# An antibody Fv against a ubiquitin-like domain, substitution by substitution

The binder covers a surface made of strands and loops on a ubiquitin-like domain-containing protein from Bilateria. Much of this surface is hydrophobic, with an acidic loop to one side.

Target sequence: QINLKLILVSGKTKEFLFYPSDCVGVITQHVYENWPSGWSDEVLPPRNILRLIYQGRFLHGNVTLGALHLHPGSTTVMHLVMREQLPEPNYQGLV

Starting Fv: VH: QVQLVQSGAEVKKPGSSVKVSCKASGYTFTKYNIHWVRQAPGQGLEWIGYISPRNGKTEYNQKFKDKATITADESTNTAYMELSSLRSEDTAVYYCARSYNGYDYWGQGTLVTVSS VL: DIQMTQSPSTLSASVGDRVTITCSASSSVLILHWYQQKPGKAPKLLIYTIFLLASGVPARFSGSGSGTEFTLTISSLQPDDFATYYCHQVRDNLSTFGQGTKVEVK

The two are predicted to dock like this:
């Protein structure tokens, strides 16, 4: 399993374990549905608009962790932000 | 549409207190934290603390922990900051700001002048 | 306590110049925002989460960095961009601002 450390805009963090086969869309939906108790003071929007950012780029919902070549046993940091719309897939800021 | 409107300028004597208001409109008040930031004349920005209006939780910069008291009134969509034991070095513009993706909306600022 | 130091303190530039402002942290920072402030006005959010443009901010503004070093870049300075710029780190809702960088007419 791959350890993701997710960072909110408030600077709060939480670690989650996912499989290499998990795509970003599954990951953000899981976090939305299982909002950590330590984040009870954070805004949870009325619908899932969570997005992941890795190495300065938004990740498209269909991208798997395996496609990013992440290593089990190490911690990967990603920003978790709330944003209504992602850029189109061929936009330079989207992986 | 989102707007934070602060109370007017205040002139105070040393040792007194002041309460600055910040009325929010155009969004659900309890959904976002309100932060307070001050700026002394010719100086930079200095964070004071925040309140979460949904549960009343506050956190303060250690420097201001015995100086500032932050509250909120959900019925009027208004946050308050009270400064006690005022000194001349407390002379500053005091801002409130909403926190979402950064501090995305700010009040117009309230000048508090402390002089004898 | 995290200290945020901006460099330079003052920068003289002309319209059309590429302007780079640096923010250095005393320890590693994960969340950093940038604000623009003009005299007599409240600060305005430019960039959040190191590199994301706030709503309505022109594309000539960009942010980058990680760890302890961060930059704000204006690719082609416009007359509207003469202002003071602040970086802002956030950890568990607790905040520290840099001391500011004034960008003024050369």
């Amino acid at each position: 399993q791959i350890n993701l450390k997710l960072i909110l805009v408030s600077g709060k963090t939480k670690e989650f374990l996912f499989y290499p086969s998990d795509c970003v869309g599954v990951i953000t939906q899981h976090v939305y549905e299982n909002w950590p108790s330590g984040w009870s003071d954070e805004v949870l929007p009325p619908r899932n608009i969570l997005r992941l950012i890795y190495q300065g780029r938004f990740l498209h919902g269909n991208v798997t962790l395996g496609a990013l070549h992440l290593h089990p046993g190490s911690t990967t940091v990603m920003h978790l932000v709330m944003r209504e719309q992602l850029p189109e897939p061929n936009y330079q800021g989207l992986v | 549409q989102v707007q934070l409107v602060q109370s007017g300028a205040e002139v105070k004597k040393p040792g007194s207190s002041v309460k600055v208001s910040c009325k929010a409109s155009g969004y659900t008040f309890t959904k976002y934290n309100i932060h307070w930031v001050r700026q002394a004349p010719g100086q930079g920005l200095e964070w004071i603390g925040y309140i979460s209006p949904r549960n009343g939780k506050t956190e303060y910069n250690q420097k201001f922990k015995d100086k500032a008291t932050i509250t909120a009134d959900e019925s009027t969509n208004t946050a308050y900051m009270e400064l006690s034991s005022l000194r001349s070095e407390d002379t500053a513009v005091y801002y409130c700001a909403r926190s979402y993706n950064g501090y995305d909306y700010w009040g117009q600022g309230t000048l508090v002048t402390v002089s004898s | 306590d995290i200290q945020m130091t901006q460099s330079p303190s003052t920068l003289s530039a002309s319209v059309g110049d590429r302007v780079t402002i640096t923010c250095s942290a005393s320890s590693s920072v994960l969340i950093l925002h940038w604000y623009q402030q003009k005299p007599g006005k409240a600060p305005k959010l430019l960039i959040y989460t190191i590199f994301l443009l706030a709503s309505g901010v022109p594309a000539r503004f960009s942010g980058s960095g990680s760890g302890t070093e961060f930059t704000l870049t204006i690719s082609s300075l416009q007359p509207d961009d003469f202002a003071t710029y602040y970086c802002h780190q956030v950890r568990d809702n607790l905040s520290t601002f840099g001391q500011g960088t004034k960008v003024e007419v050369k």

The target's strands present I7, I53, H79, V81 and M82, with V9, S10 and F58 in nearby loops. The acidic loop carries D41 and E42, followed by V43. Binder residues are marked VH or VL, and unmarked residues belong to the target. Numbering runs sequentially along each chain and follows no antibody scheme. All structures and binding changes here are computed predictions, and none has been measured.

## VL L52M

The predicted call on VL L52M is that it reduces binding. In CDR-L2, leucine lies against I53, F58 and V81. Methionine keeps I53 and F58 but leaves V81, while VH Y100 gains a hydrogen bond to the M82 backbone. A flexible, unbranched side chain may suit this hydrophobic patch less well than a branched one. The starting Fv remains the best design so far.

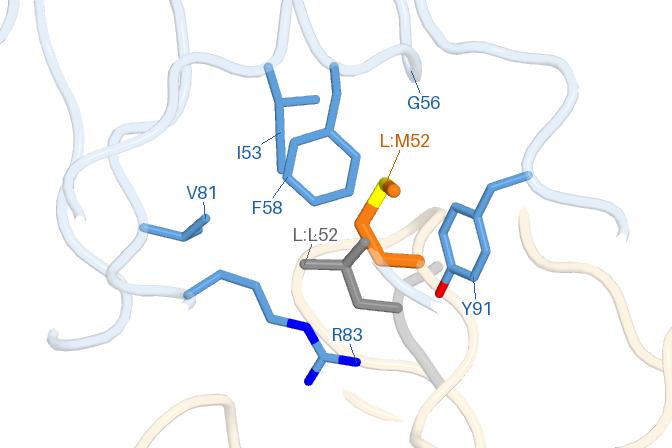
VL L52M, with the old side chain gray, the new one orange, and target residues including I53, F58 and V81 blue. Throughout, dashed lines are the polar contacts of just the one model drawn; the discussion ignores those that don't recur across predictions.

## VH N101Q + VL L30H + VL I31V

With these substitutions, the binder's predicted hold on the target tightens. In CDR-H3, VH Q101 keeps asparagine's hydrogen bond to the M82 backbone, and its longer side chain also rests on V9 and M82. In CDR-L1, VL H30 retains the I7 contact and the backbone hydrogen bond to H79, and adds V77. VL V31 stays on V9, trading I7 and L8 for G11.

Closer packing around V9 could explain the gain, though no single substitution can take the credit. All three are carried forward.

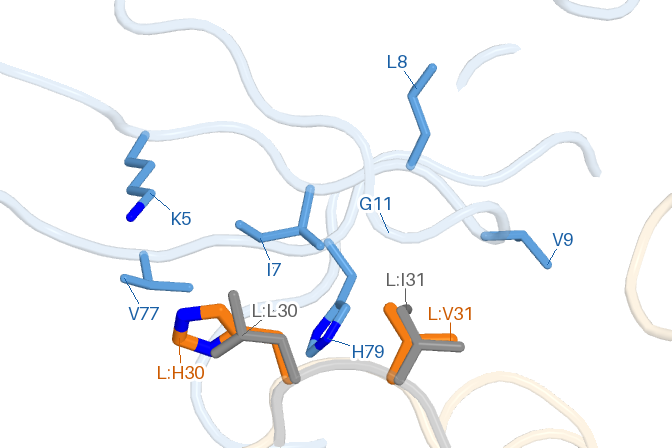
VL I31V and VL L30H beside I7, L8, V9, G11, V77 and H79.

## VL Y48S

With VL Y48S, the modelled binder holds the target much less firmly. This framework tyrosine only grazes M82 and R83, and serine makes no lasting contact. The effects spread, however: VH Y100 comes off V43 and M82, and VH R54 loses its hydrogen bond to the S40 backbone. The ring may help support the binding loops, which would make it more important than its own contacts suggest. Tyrosine stays.

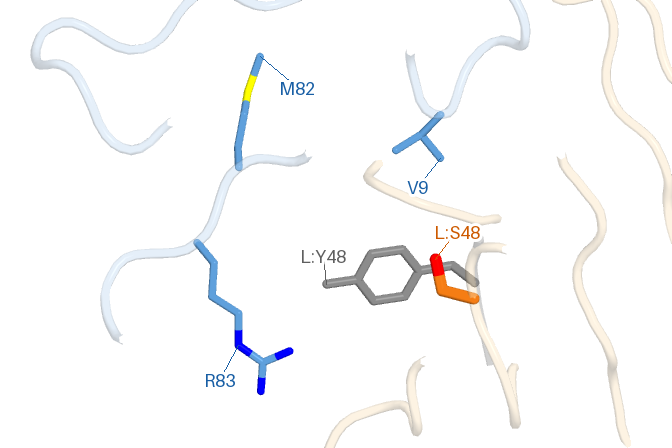
VL Y48S near V9, M82 and R83.

## VH N55S

VH N55S is predicted to improve binding. Both asparagine and serine hydrogen-bond to D41 from CDR-H2. With serine in place, VH S52 also bonds to D41, while VH K57 gives up its salt bridge there. The shorter side chain may let the neighbouring hydroxyls gather around the carboxylate. This becomes the best design so far.

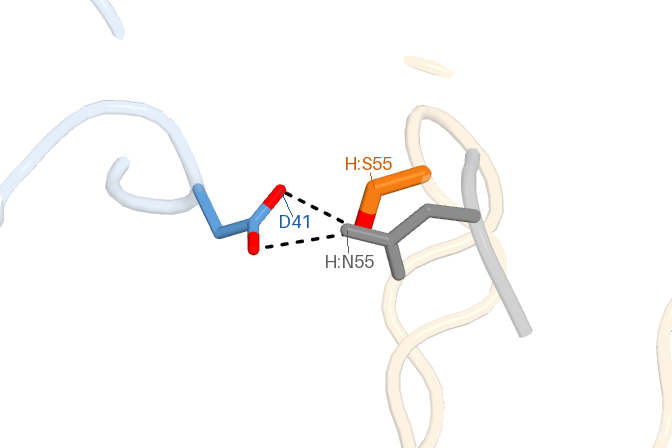
VH N55S beside D41.

## VH N33Q + VH S99A + VL S95G

For this combination, the predicted call is enhanced binding. In CDR-H1, VH N33 only brushes D41, whereas the longer glutamine hydrogen-bonds to its backbone. VH position 99 in CDR-H3 stays at the fringe of V43, and VL position 95 in CDR-L3 has no steady contact before or after. The new bond is the visible explanation, but the other substitutions could act through loop shape. All three are kept.

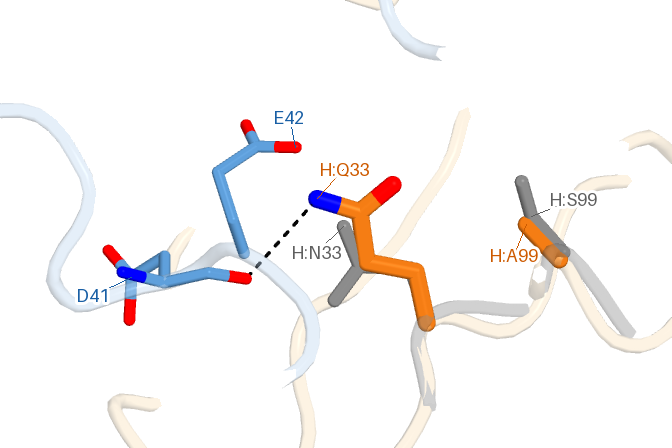
VH N33Q and VH S99A near D41 and E42.

## VH K31N + VL I50T + VL V90S

With these substitutions, the predicted hold loosens sharply. VH position 31 in CDR-H1 still only skims V43, and VL position 50 in CDR-L2 loses a faint touch on H79. In CDR-L3, VL S90 replaces valine's packing on S10 with a hydrogen bond to its backbone.

Elsewhere, VL H33 bonds to the V9 backbone and VL D92 pairs with K12. Meanwhile VH R54 leaves the E42 backbone and L44, and VL H30 loses its backbone bond to H79. New polar contacts must pay for the water they displace, and these may not make up for the lost packing. The set is dropped.

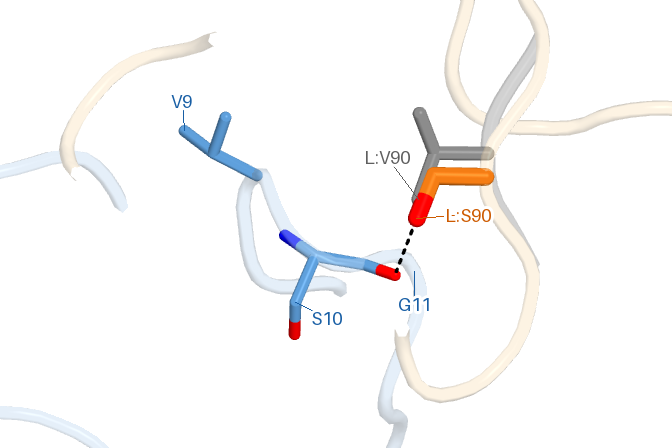
VL V90S beside V9, S10 and G11.

## VH Q33A + VH S52N + VH Q101Y

Here the binder is expected to hold the target far less firmly. VH A33 cannot make glutamine's bond to the D41 backbone. VH N52 still hydrogen-bonds to D41 but no longer packs against it, and VH S55 loses its own bond there. VH R54 also leaves E42 and L44.

VH Y101 preserves glutamine's contacts with V9 and M82, so the likelier trouble is the thinner network around D41. The best design so far is unchanged.

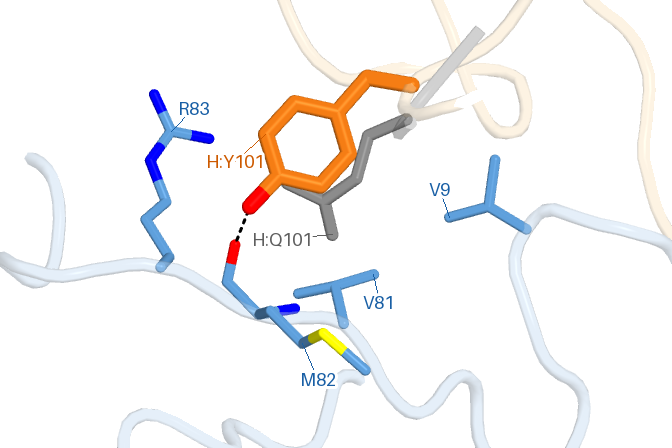
VH Q101Y among V9, V81, M82 and R83.

## VH S52K + VH Y100M + VL Y48M

This combination greatly weakens predicted binding. VH K52 swaps serine's hydrogen bond for a salt bridge with D41, but also brings its positive charge close to K12. In CDR-H3, VH M100 gives up tyrosine's packing on V43 and M82 and merely grazes V9. VL M48 loses the light contacts with V9 and M82, and VH R54 detaches from S40, E42 and L44.

Charge repulsion and the removal of the aromatic rings are both plausible causes, and this design cannot separate them. None of it is kept.

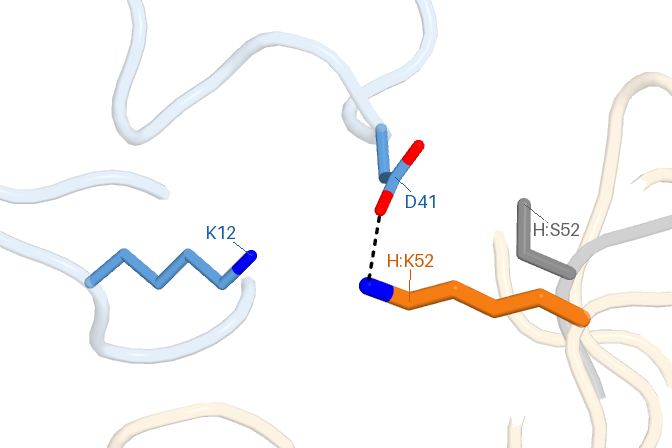
VH S52K with K12 and D41.

## VH K31R + VH Y100V + VL V31A

The predicted call for these substitutions is reduced binding. VH R31 settles on V43, which lysine only skimmed, but VH V100 leaves both V43 and M82 for a faint contact with V9. VL A31 keeps V9 and yields G11 to VL H30.

Along the acidic loop, VH K57 regains its salt bridge with D41, while VH S52 stops packing there and VH R54 loses its backbone bonds. Valine is probably too short to span V43 and M82, although the loss belongs to the whole set, which is discarded.

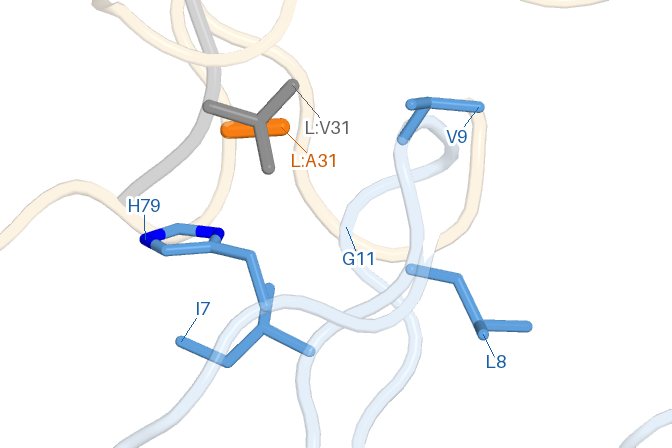
VL V31A near I7, L8, V9, G11 and H79.

## VH Q33K + VL L52V

With this pair, the modelled hold tightens. VH K33 keeps the hydrogen bond to the D41 backbone and adds a salt bridge with E42, a natural match for an acidic loop. VL V52 touches only F58, giving up I53 and V81, but VL Y48 and VL T49 now pack on V81. VL H33 gains a bond to the V9 backbone, while VH S52 and VH R54 lose packing on D41 and L44, respectively.

VL position 52 apparently need not reach V81 itself, at least when its neighbours do. The contributions of charge and repacking are not separated, and the pair gives the new best design so far.

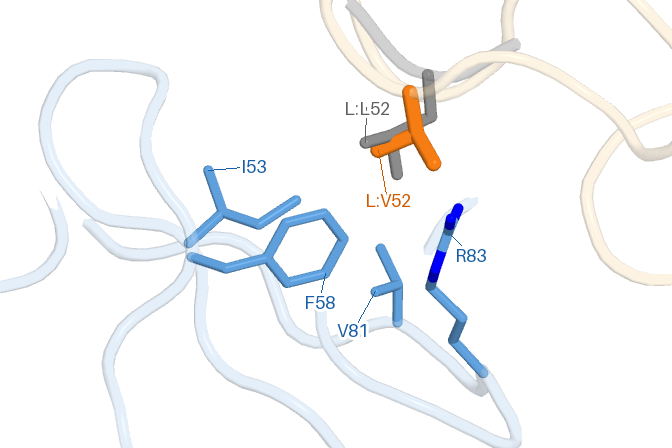
VL L52V beside I53, F58, V81 and R83.

## VL I50S

With VL I50S, the binder is predicted to hold the target about as firmly. Isoleucine lies at the very edge of H79, and serine has no steady contact. VL H30 picks up a hydrogen bond to the G11 backbone. This side chain seems to contribute little directly, and the substitution is not adopted.

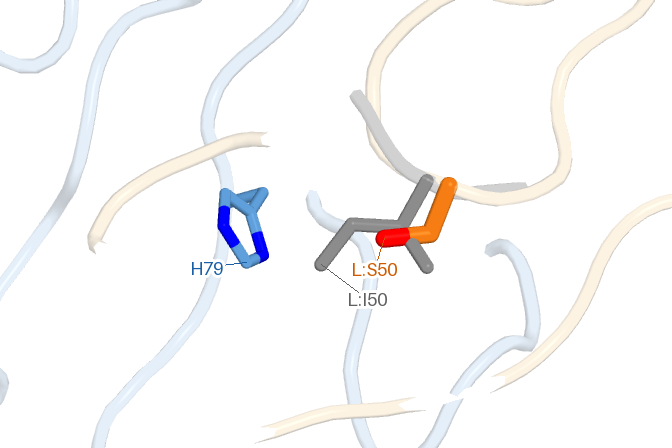
VL I50S near H79.

## VL T49Q + VL N93R

This pair is predicted to weaken binding greatly, though its position on the target is too uncertain to assign new contacts. Beforehand, VL T49 in CDR-L2 rests on H79 and V81, while VL N93 in CDR-L3 bonds to E42 and pairs backbone to backbone with S10. Both replacements are longer and might crowd these sites, but that is conjecture. Threonine and asparagine stay.

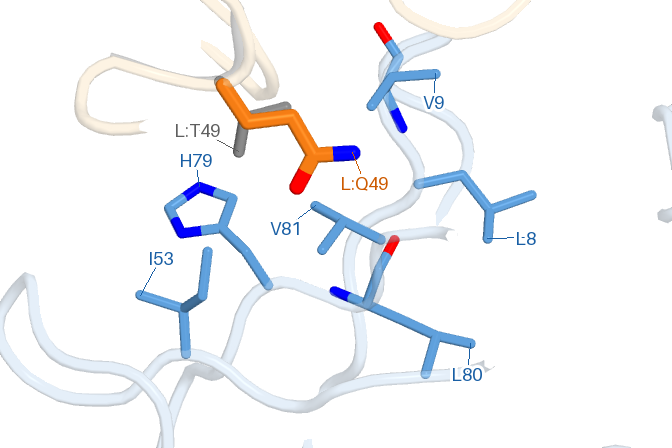
VL T49Q, laid onto the earlier design's pose, near V9, I53, H79 and V81.

## VH R54N

The predicted call on VH R54N is little or no change in binding. In CDR-H2, arginine bonds to the S40 backbone and forms a salt bridge with D41, whereas asparagine hardly reaches D41. VH S55 also loses its bond there, but VH K33 gains a salt bridge with D41 and may compensate.

Arginine is retained, yet this result cautions against blaming earlier losses on its contacts alone.

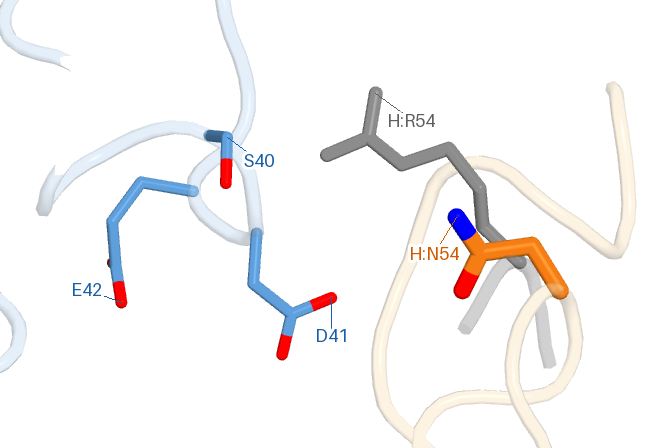
VH R54N beside S40, D41 and E42.

## VH Y32A + VH K33R + VH Y100F

With these substitutions, the predicted hold loosens. VH A32 in CDR-H1 loses tyrosine's packing on V43. VH R33 keeps the E42 salt bridge but not the bond to the D41 backbone, and VH F100 keeps M82 but not V43.

VH K31 and VH R54 move onto V43, perhaps as poorer partners for a hydrophobic side chain than the tyrosines were. The set is not carried forward.

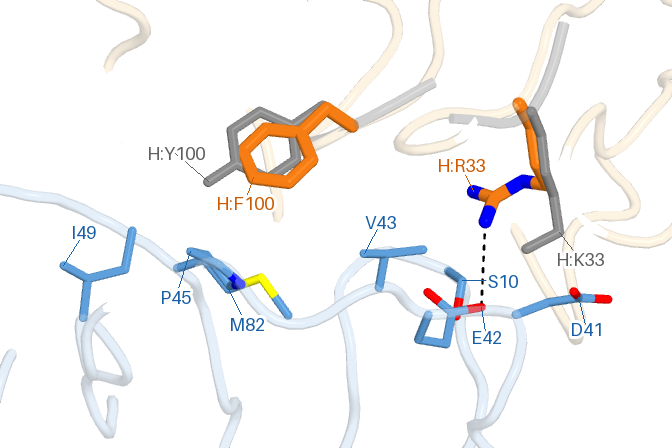
VH Y100F and VH K33R near D41, E42, V43 and M82.

## VH A99V + VL V31T + VL Y48F

The modelled binder holds the target about as firmly with this set. VH V99 loses alanine's marginal contact with V43. VL T31 keeps V9 but releases G11, and VL H30 shifts from I7 and H79 toward G11 and T13.

VL F48 packs on V81 just as tyrosine does. Alongside the serine and methionine designs, this suggests that the ring matters more than its hydroxyl. The best design so far stands.

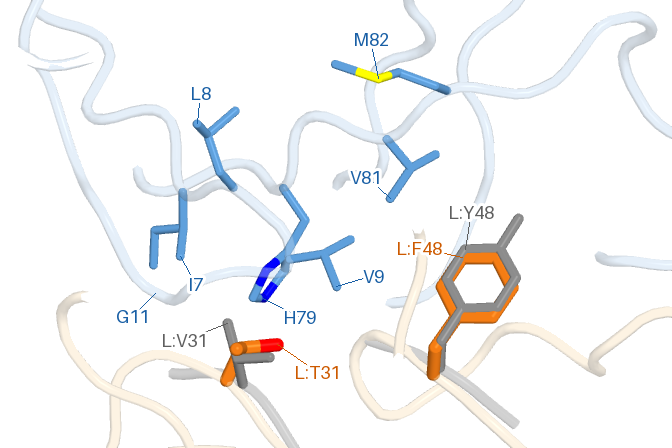
VL V31T and VL Y48F near V9, G11, V81 and M82.

## VH S55K + VL H30L + VL V31A

These substitutions have no clear effect on predicted binding. VH K55 loses serine's bond to D41 and finds no steady partner. VH R54 leaves the S40 backbone, while VH K33 gains a salt bridge with D41.

VL L30 keeps I7 and trades the H79 backbone bond for packing on G11 and T13. VL A31 retains only V9. Both regions seem able to exchange contacts at little net cost, and the set is not adopted.

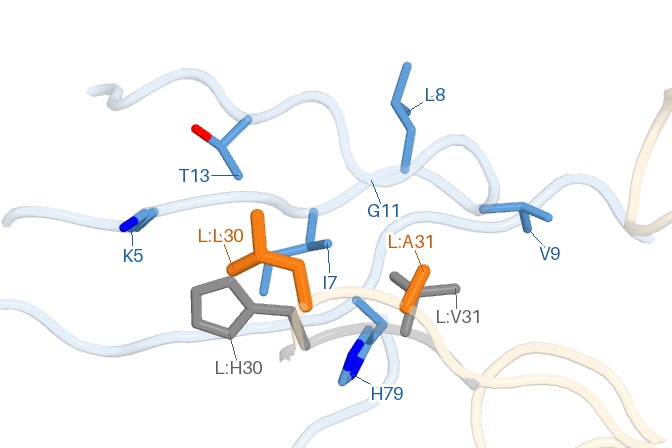
VL H30L and VL V31A near I7, V9, G11, T13 and H79.

## The best design overall

The best design is the one obtained with VH Q33K + VL L52V. Relative to the start, it carries VH N33K + N55S + S99A + N101Q and VL L30H + I31V + L52V + S95G. Its predicted binding is far stronger, and its interface is modelled with confidence.

Final Fv: VH: QVQLVQSGAEVKKPGSSVKVSCKASGYTFTKYKIHWVRQAPGQGLEWIGYISPRSGKTEYNQKFKDKATITADESTNTAYMELSSLRSEDTAVYYCARAYQGYDYWGQGTLVTVSS VL: DIQMTQSPSTLSASVGDRVTITCSASSSVHVLHWYQQKPGKAPKLLIYTIFVLASGVPARFSGSGSGTEFTLTISSLQPDDFATYYCHQVRDNLGTFGQGTKVEVK

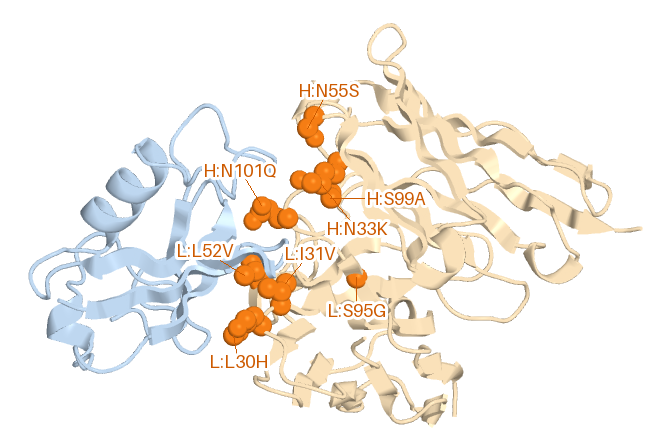
The final complex, with the target pale blue, the binder pale orange, and side chains that differ from the start as orange spheres.

## What this target wants from a binder

At the acidic loop, the predictions favor lysine at VH 33, reaching the D41 backbone and E42, with serines at VH 52 and VH 55 bonding to D41. VH 54 tolerates asparagine as well as arginine. Positive charge needs careful placement, since lysine at VH 52 also approaches K12.

Across the hydrophobic surface, they favor tyrosines at VH 32 and VH 100 covering V43 and M82, glutamine at VH 101 against V9 and M82, and an aromatic ring at VL 48 beside V81. Compact VL T49 sits on H79 and V81, VL F51 on I53 and G56, and branched VL V52 on F58. VL V90 packs on S10, while VL D92 and VL N93 pair with its backbone. VL positions 30, 31 and 50 appear more forgiving.

The clearest things to avoid are serine at VL 48 and methionine at VL 52, each unfavorable on its own. With less certainty, because the substitutions come in groups, the predictions also argue against replacing VH Y100, shrinking VH 32 or VH 33 to alanine, enlarging VH S52, or lengthening VL T49 and VL N93 together.